The target is an HPF/RaiA family ribosome-associated protein from Betaproteobacteria.

Target sequence: MQVQINTDHHLQGSEAREQWASGVVDDAMSHFADNVTRVEVHLSDENAGKGGAAVLRCKMEARVNGRPPVAVTNDAPSLDAAVNGAVHKLVRATEHALGRADKHAHEGRQLPVGDTTDDDFVPSSAPF

Starting minibinder sequence: SREEKRRYFERLLRRAEEGGERAAEEAYREQKRYMADASDELYALAYRLLRVLRRKRRARRAQ

Structure prediction before any mutation:
Amino acid sequence: MQVQINTDHHLQGSEAREQWASGVVDDAMSHFADNVTRVEVHLSDENAGKGGAAVLRCKMEARVNGRPPVAVTNDAPSLDAAVNGAVHKLVRATEHALGRADKHAHEGRQLPVGDTTDDDFVPSSAPF
Amino acid sequence: SREEKRRYFERLLRRAEEGGERAAEEAYREQKRYMADASDELYALAYRLLRVLRRKRRARRAQ
Repeated sequence: MQVQINTDHHLQGSEAREQWASGVVDDAMSHFADNVTRVEVHLSDENAGKGGAAVLRCKMEARVNGRPPVAVTNDAPSLDAAVNGAVHKLVRATEHALGRADKHAHEGRQLPVGDTTDDDFVPSSAPF
Repeated sequence: SREEKRRYFERLLRRAEEGGERAAEEAYREQKRYMADASDELYALAYRLLRVLRRKRRARRAQ
């Protein structure tokens, strides 16, 4: 699965931030590697030049084999929150696009272990 | 301070590298608390921590 990061001119991009974002997407979407070939990510600062709190937008589009692309958008005040929120939406949307085949046949995946309900994509449950 | 935050992330990274998958998961979860206004340096450290976690997950799966 390939991940491409595109950053708007108004948003300060860097190799470190792009590598991080690519890693987050690749990790979260790895379950779909047989059916998703590419994820394109577009990062922008929707409040650039307005002087208020940052409004960062993360748009993601997954190319799903044999189906139309899946696209999501998330806005947040930080890059971390914008990317993580978007990828959570992308996972859920991709599950729905494919997920009748998966069927929640493992309602245990409600899981990971049944005692933890983290289908919010957070690999770590509590904040510590 | 910024330097204290960097040193903290470096300790998290060391802890994750020396421990197993659970230690790496805990370290990754802890660093998220500090990402709201993170510098490029902190994003680089967060990425390294994610890579450690993924490596630990793959190692367990490969057994």

All structures and binding effects here are model predictions, and experiments might show something different.

## Candidate 1

With E30M, A46R and R57W, the binder is predicted to grip the target far worse, and no reliable pose emerges. Arg57, in binder helix 3, forms a salt bridge with target Asp27 that tryptophan cannot replace. Binder Ala46 grazes target Trp20, where arginine may be too large, while binder Glu30 has no steady contact. The starting design remains the running best.

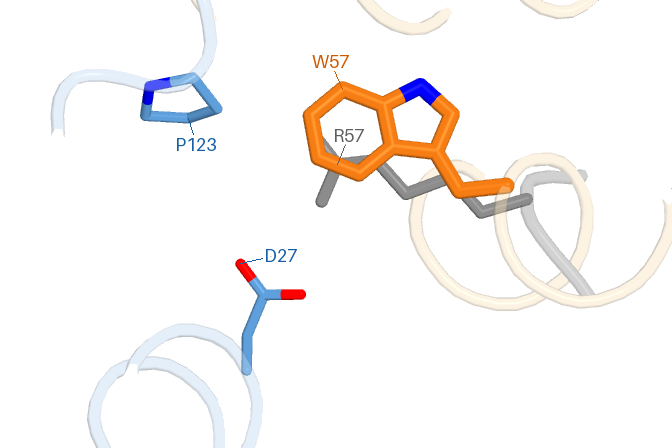
R57W is overlaid on the earlier pose near target Asp27 and Pro123, with the old side chain gray, the new one orange and target residues blue. Each close-up shows one of several predicted models, with close polar atoms joined by dashes; a bond that most other predictions lack is treated as absent in the text.

## Candidate 2

If Y47F, L50A and R57Y are made, the binder is expected to bind far worse, and the model cannot place it with confidence. All three positions lie in binder helix 3. Tyr47 rests against target Gln19 and Trp20, and Leu50 covers target Gly23, Val24 and Asp27. The mutations remove a hydroxyl, shrink a hydrophobic contact and erase the charge paired with Asp27, any of which could contribute. None is kept.

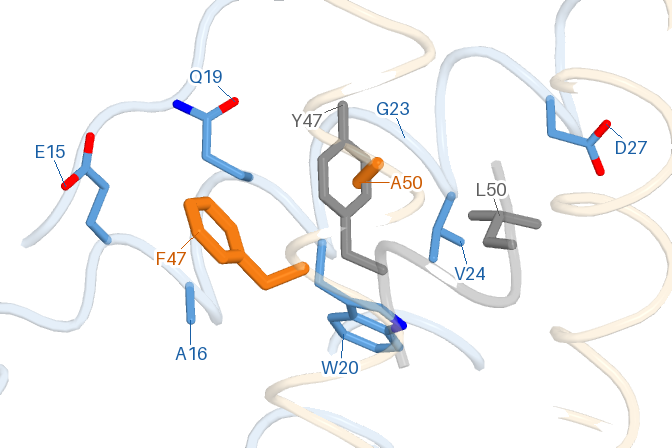
Y47F and L50A are shown with target Gln19, Trp20, Gly23, Val24 and Asp27.

## Candidate 3

Per the model, binding after Y28K and Y47K moves sharply downward from the running best, leaving no dependable pose. Tyr28, in binder helix 2, only brushes target Val24, whereas binder Tyr47 lies against target Gln19 and Trp20. Flexible, charged lysine is probably a poor substitute for a ring on this surface. Both tyrosines stay.

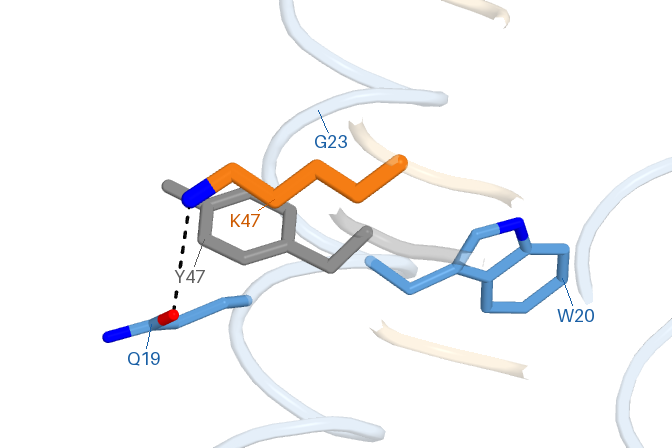
Y47K is shown with target Gln19, Trp20 and Gly23.

## Candidate 4

The variant carrying E4A and K32M gains predicted affinity. In binder helix 2, Lys32 only skims target Asn84, but Met32 packs against target Trp20, an aromatic partner well suited to its nonpolar side chain. The pose shifts, and binder Tyr28 gains a hydrogen bond to Trp20 while binder Tyr43 reaches target Ala16. Position 4, in binder helix 1, has no steady contact before or after, so K32M is the likelier cause, although it is not tested alone. This candidate becomes the running best.

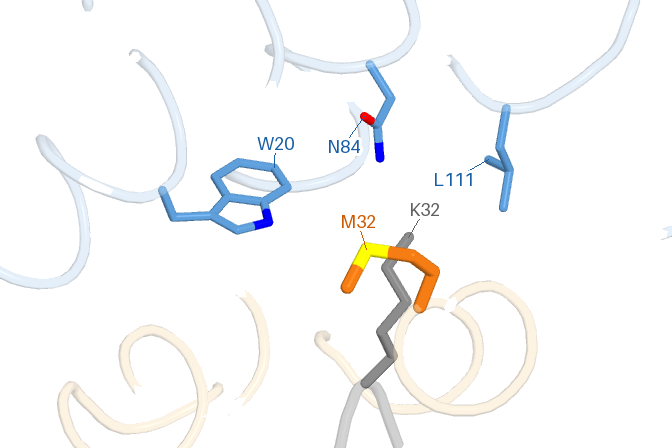
K32M is shown with target Trp20, Asn84 and Leu111.

## Candidate 5

When introduced into this binder, Y8A, Y28H and Y43Q severely impair predicted binding, and no trustworthy pose remains. Tyr43, in binder helix 3, sits against target Ala16, Arg17, Trp20 and Leu79 and hydrogen-bonds to the backbone of Asp80. Glutamine probably cannot supply both that broad surface and that reach. Histidine may also disrupt the bond from binder Tyr28 to Trp20, while binder Tyr8 has no steady contact to lose. The mutations are dropped.

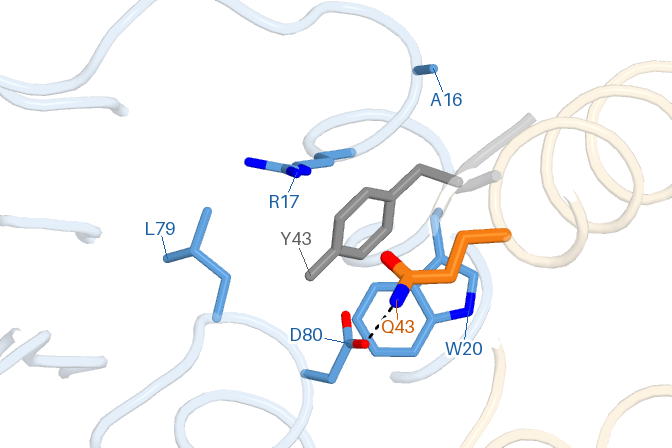
Y43Q is shown with target Ala16, Arg17, Trp20, Leu79 and Asp80.

## Candidate 6

The variant with R33K and S39T is set against the running best, and its predicted binding is inferior. Position 33, in binder helix 2, makes no steady contact as either residue. Position 39, in a binder loop, grazes target Arg17 as both serine and threonine. The pose shifts, but these contacts do not explain the loss. The running best stands.

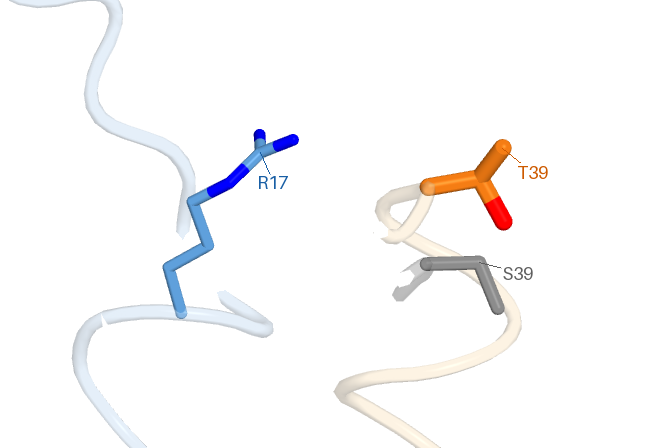
S39T is shown with target Arg17.

## Candidate 7

With R2E and R61A, the binder is predicted to grip the target about the same. These positions lie near the binder's two ends, in helices 1 and 3, and neither engages the target steadily before or after. That plausibly explains why the reduced positive charge is tolerated, even though the pose shifts. Neither mutation is carried forward.

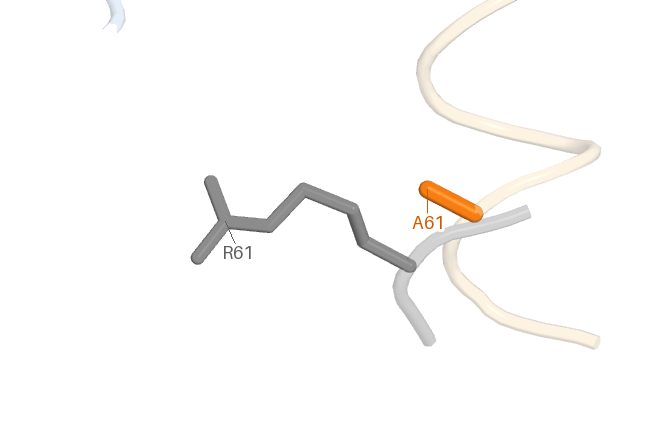
R61A is shown with no target residue close enough to draw.

## Candidate 8

If R11Y, L49A and R51M are made, the binder is expected to bind better. Met51, in binder helix 3, lightly touches target Gly23, where Arg51 had no steady contact. Binder positions 11 (helix 1) and 49 (helix 3) still lack lasting contacts. The pose shifts, and so faint a new contact does not clearly account for the gain. All three mutations enter the running best.

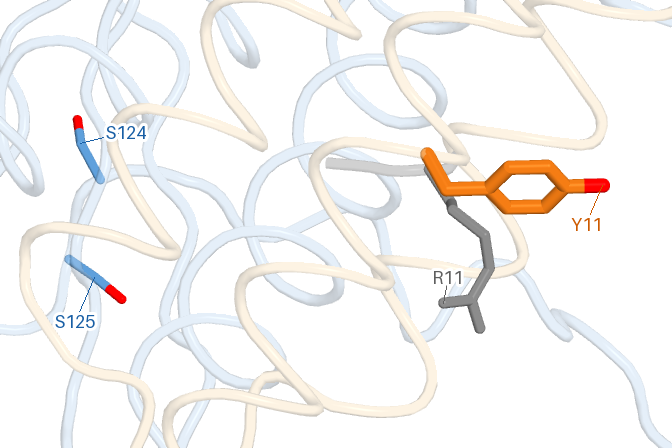
R11Y is shown with target Ser124 and Ser125.

## Candidate 9

Per the model, binding after E25R, R33K and A59E moves upward relative to the running best. Positions 25 and 33 in binder helix 2 and position 59 in helix 3 have no steady target contacts in either design. The pose shifts, but the contacts offer no explanation. R33K also appears in the weaker candidate 6, so its own effect is unresolved. All three are carried forward.

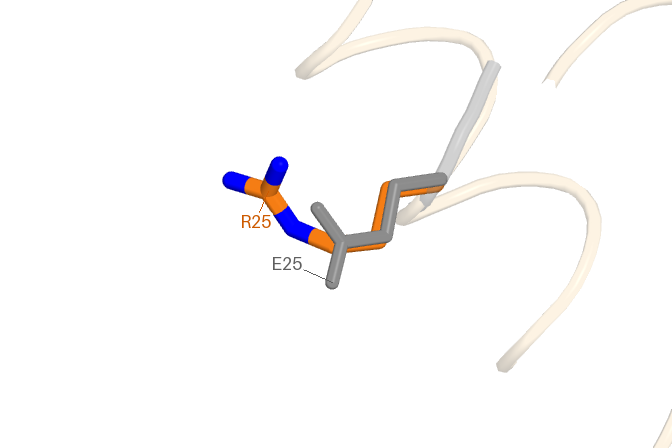
E25R is shown with no target residue near enough to draw.

## Candidate 10

The variant carrying D40Y, L50V and R54Q loses much of its predicted affinity and has no reliable pose. In binder helix 3, Asp40 hydrogen-bonds to target Ser14 and pairs with Arg17, while Arg54 forms salt bridges with target Asp26 and Asp27. Neutral replacements forfeit both charge pairings, and valine at binder position 50 may reach target Gly23 and Val24 less well than leucine. The running best is unchanged.

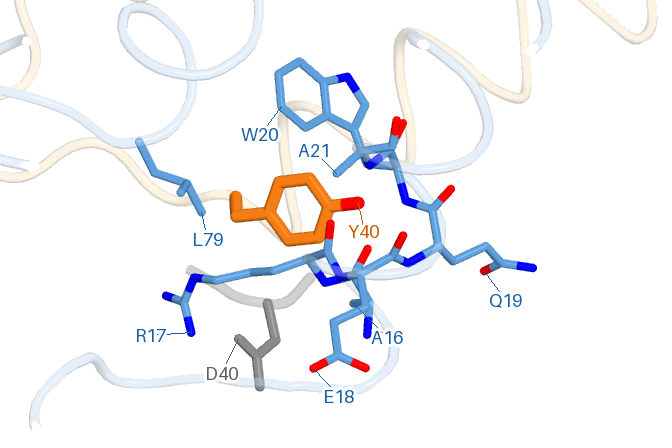
D40Y is overlaid on the earlier pose near target Ala16, Arg17, Trp20 and Leu79.

## Candidate 11

When introduced together, A38Q, A44Y and R54N greatly impair predicted binding, and the binder's placement becomes uncertain. Asparagine lacks the length and charge with which binder Arg54 engages target Asp26 and Asp27. Ala38, in a binder loop, hydrogen-bonds through its backbone to target Arg17, and Ala44, in binder helix 3, just reaches target Ala16. Larger side chains could crowd either site. None is retained.

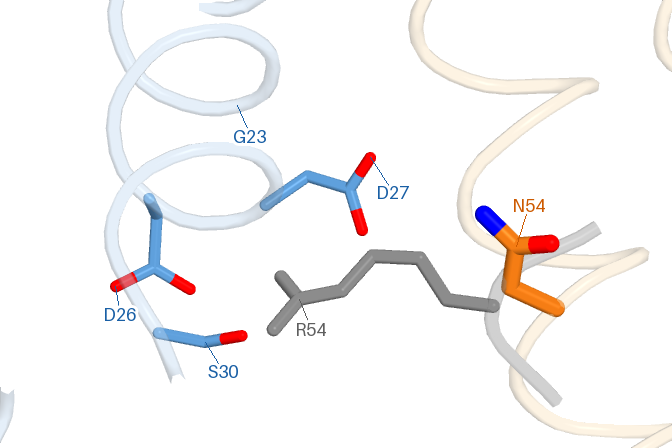
R54N is overlaid on the earlier pose near target Gly23, Asp26, Asp27 and Ser30.

## Candidate 12

Set against the running best, the variant with Y47N and L50F shows far inferior predicted binding and no dependable pose. Binder Tyr47 spans target Gln19, Trp20 and Gly23, a surface that small, polar asparagine is unlikely to cover. Binder Leu50 fits against target Gly23 and Val24, where a rigid phenyl ring may not. Both mutations are discarded.

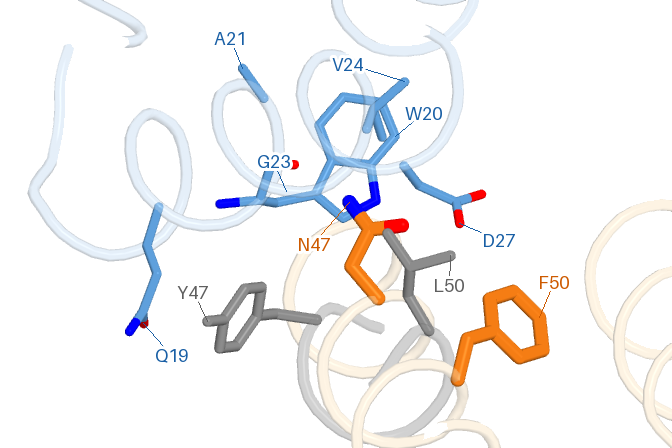
Y47N and L50F are overlaid on the earlier pose near target Gln19, Trp20, Gly23 and Val24.

## Candidate 13

With D40E, A46F and R57Q, the binder is predicted to grip the target far worse. It adopts a different pose in which none of the new residues makes steady contact. Lost are the links from binder Asp40 to target Ser14 and Arg17, the light touch of binder Ala46 on target Trp20, and the salt bridge from binder Arg57 to target Asp27. Glutamate preserves the charge at position 40, but its extra length, crowding by phenylalanine or the missing arginine could each matter. The running best holds.

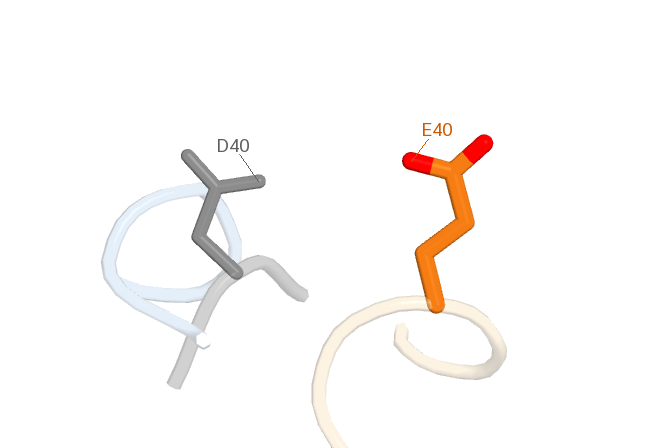
D40E is shown with the old binder laid onto the new pose and no target residue close enough to draw.

## Candidate 14

If R2E, M32E and V52I are made, the binder is expected to bind worse. In the running best, binder Met32 lightly touches target Trp20, Asp80 and Asn84. Glu32 loses the Trp20 contact and places a negative charge beside Asp80, a plausible source of the decline. Binder positions 2 and 52 have no steady contacts, and R2E was tolerated in candidate 7. Although binder Leu50 gains packing against target Asp27, the candidate is not kept.

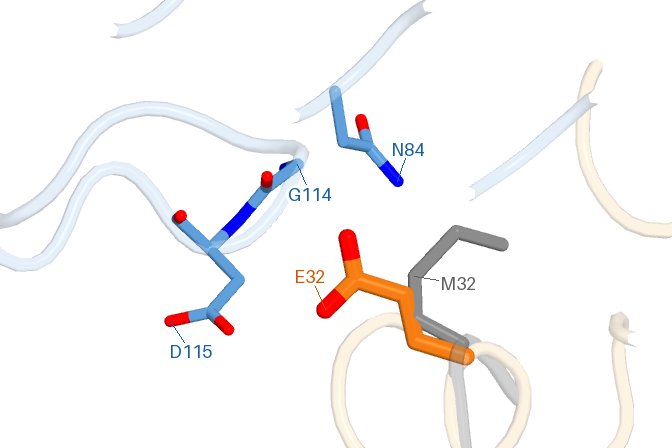
M32E is shown near target Asn84, Gly114 and Asp115, with the old binder laid onto the new pose.

## Candidate 15

Per the model, binding after Y47L and L50I moves steeply downward, with no credible pose. Both replacements are hydrophobic, but leucine at binder position 47 lacks the flat ring that lies along target Gln19, Trp20 and Gly23. At binder position 50, isoleucine branches closer to the backbone and may fit target Gly23 and Val24 differently. Shape therefore appears to matter in this patch. Neither mutation is adopted.

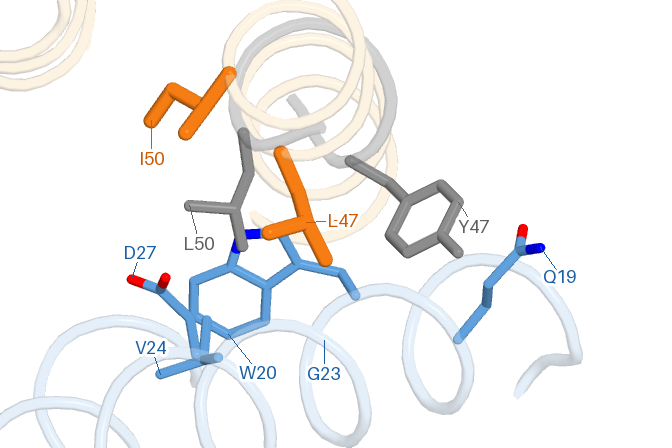
Y47L and L50I are overlaid on the earlier pose near target Gln19, Trp20, Gly23 and Val24.

## Candidate 16

The variant carrying M32A and A44L suffers a large loss of predicted affinity and cannot be placed reliably. Alanine at binder position 32 is probably too short to reach target Trp20, Asp80 and Asn84. Leucine at binder position 44 adds bulk beside target Ala16, as tyrosine does in candidate 11, suggesting limited room there. Both mutations are dropped.

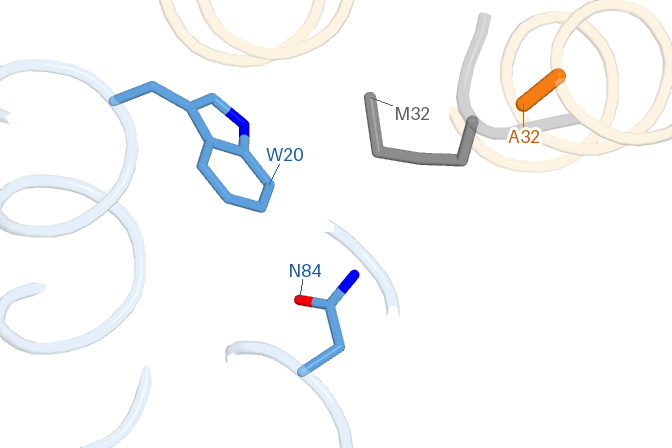
M32A is overlaid on the earlier pose near target Trp20 and Asn84.

## Final design and target preferences

The best design overall is candidate 9, which carries E4A, R11Y, E25R, K32M, R33K, L49A, R51M and A59E. It is predicted to bind far better than the starting design, and its interface is modelled with confidence.

Final sequence: SREAKRRYFEYLLRRAEEGGERAAREAYREQMKYMADASDELYALAYRALMVLRRKRRERRAQ

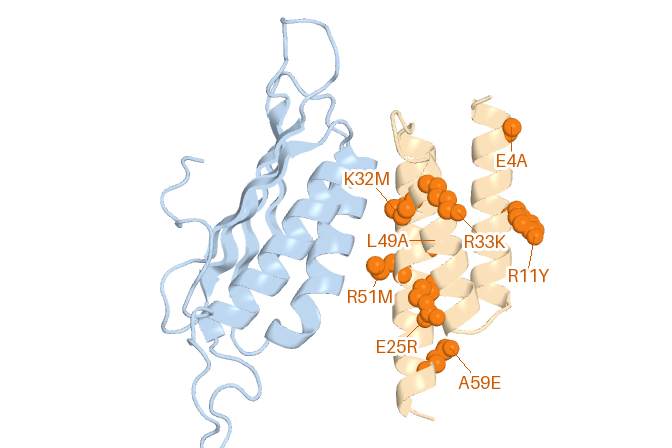
The final complex is shown with the target pale blue, the binder pale orange and the side chains that differ from the start as orange spheres.

The predictions favor a binder that packs around target Trp20 and the adjacent helical surface, with complementary charges at each end. Because mutations are always combined, the preferences at individual positions are inferences.

At the center, the favored binder residues are Tyr43, which packs against the target and bonds to its Asp80 backbone, Tyr47 over target Gln19, Trp20 and Gly23, and Leu50 over target Gly23 and Val24. Binder Tyr28 adds a hydrogen bond to Trp20, and position 32 seems to suit a long, uncharged side chain such as methionine. In the binder loop, Met35 rests on target Asp80 and the Ala38 backbone bonds to target Arg17. At the ends, the predictions favor a short acid, binder Asp40, facing target Ser14 and Arg17, and long basic residues, binder Arg54 and Arg57, facing the acidic patch of target Asp26 and Asp27.

The predictions argue against neutralizing these binder charges, enlarging Ala44 or Ala46, placing an acid at position 32, or replacing Tyr43, Tyr47 or Leu50, even with similar residues. Every predicted gain leaves this core intact and changes positions at its rim or beyond.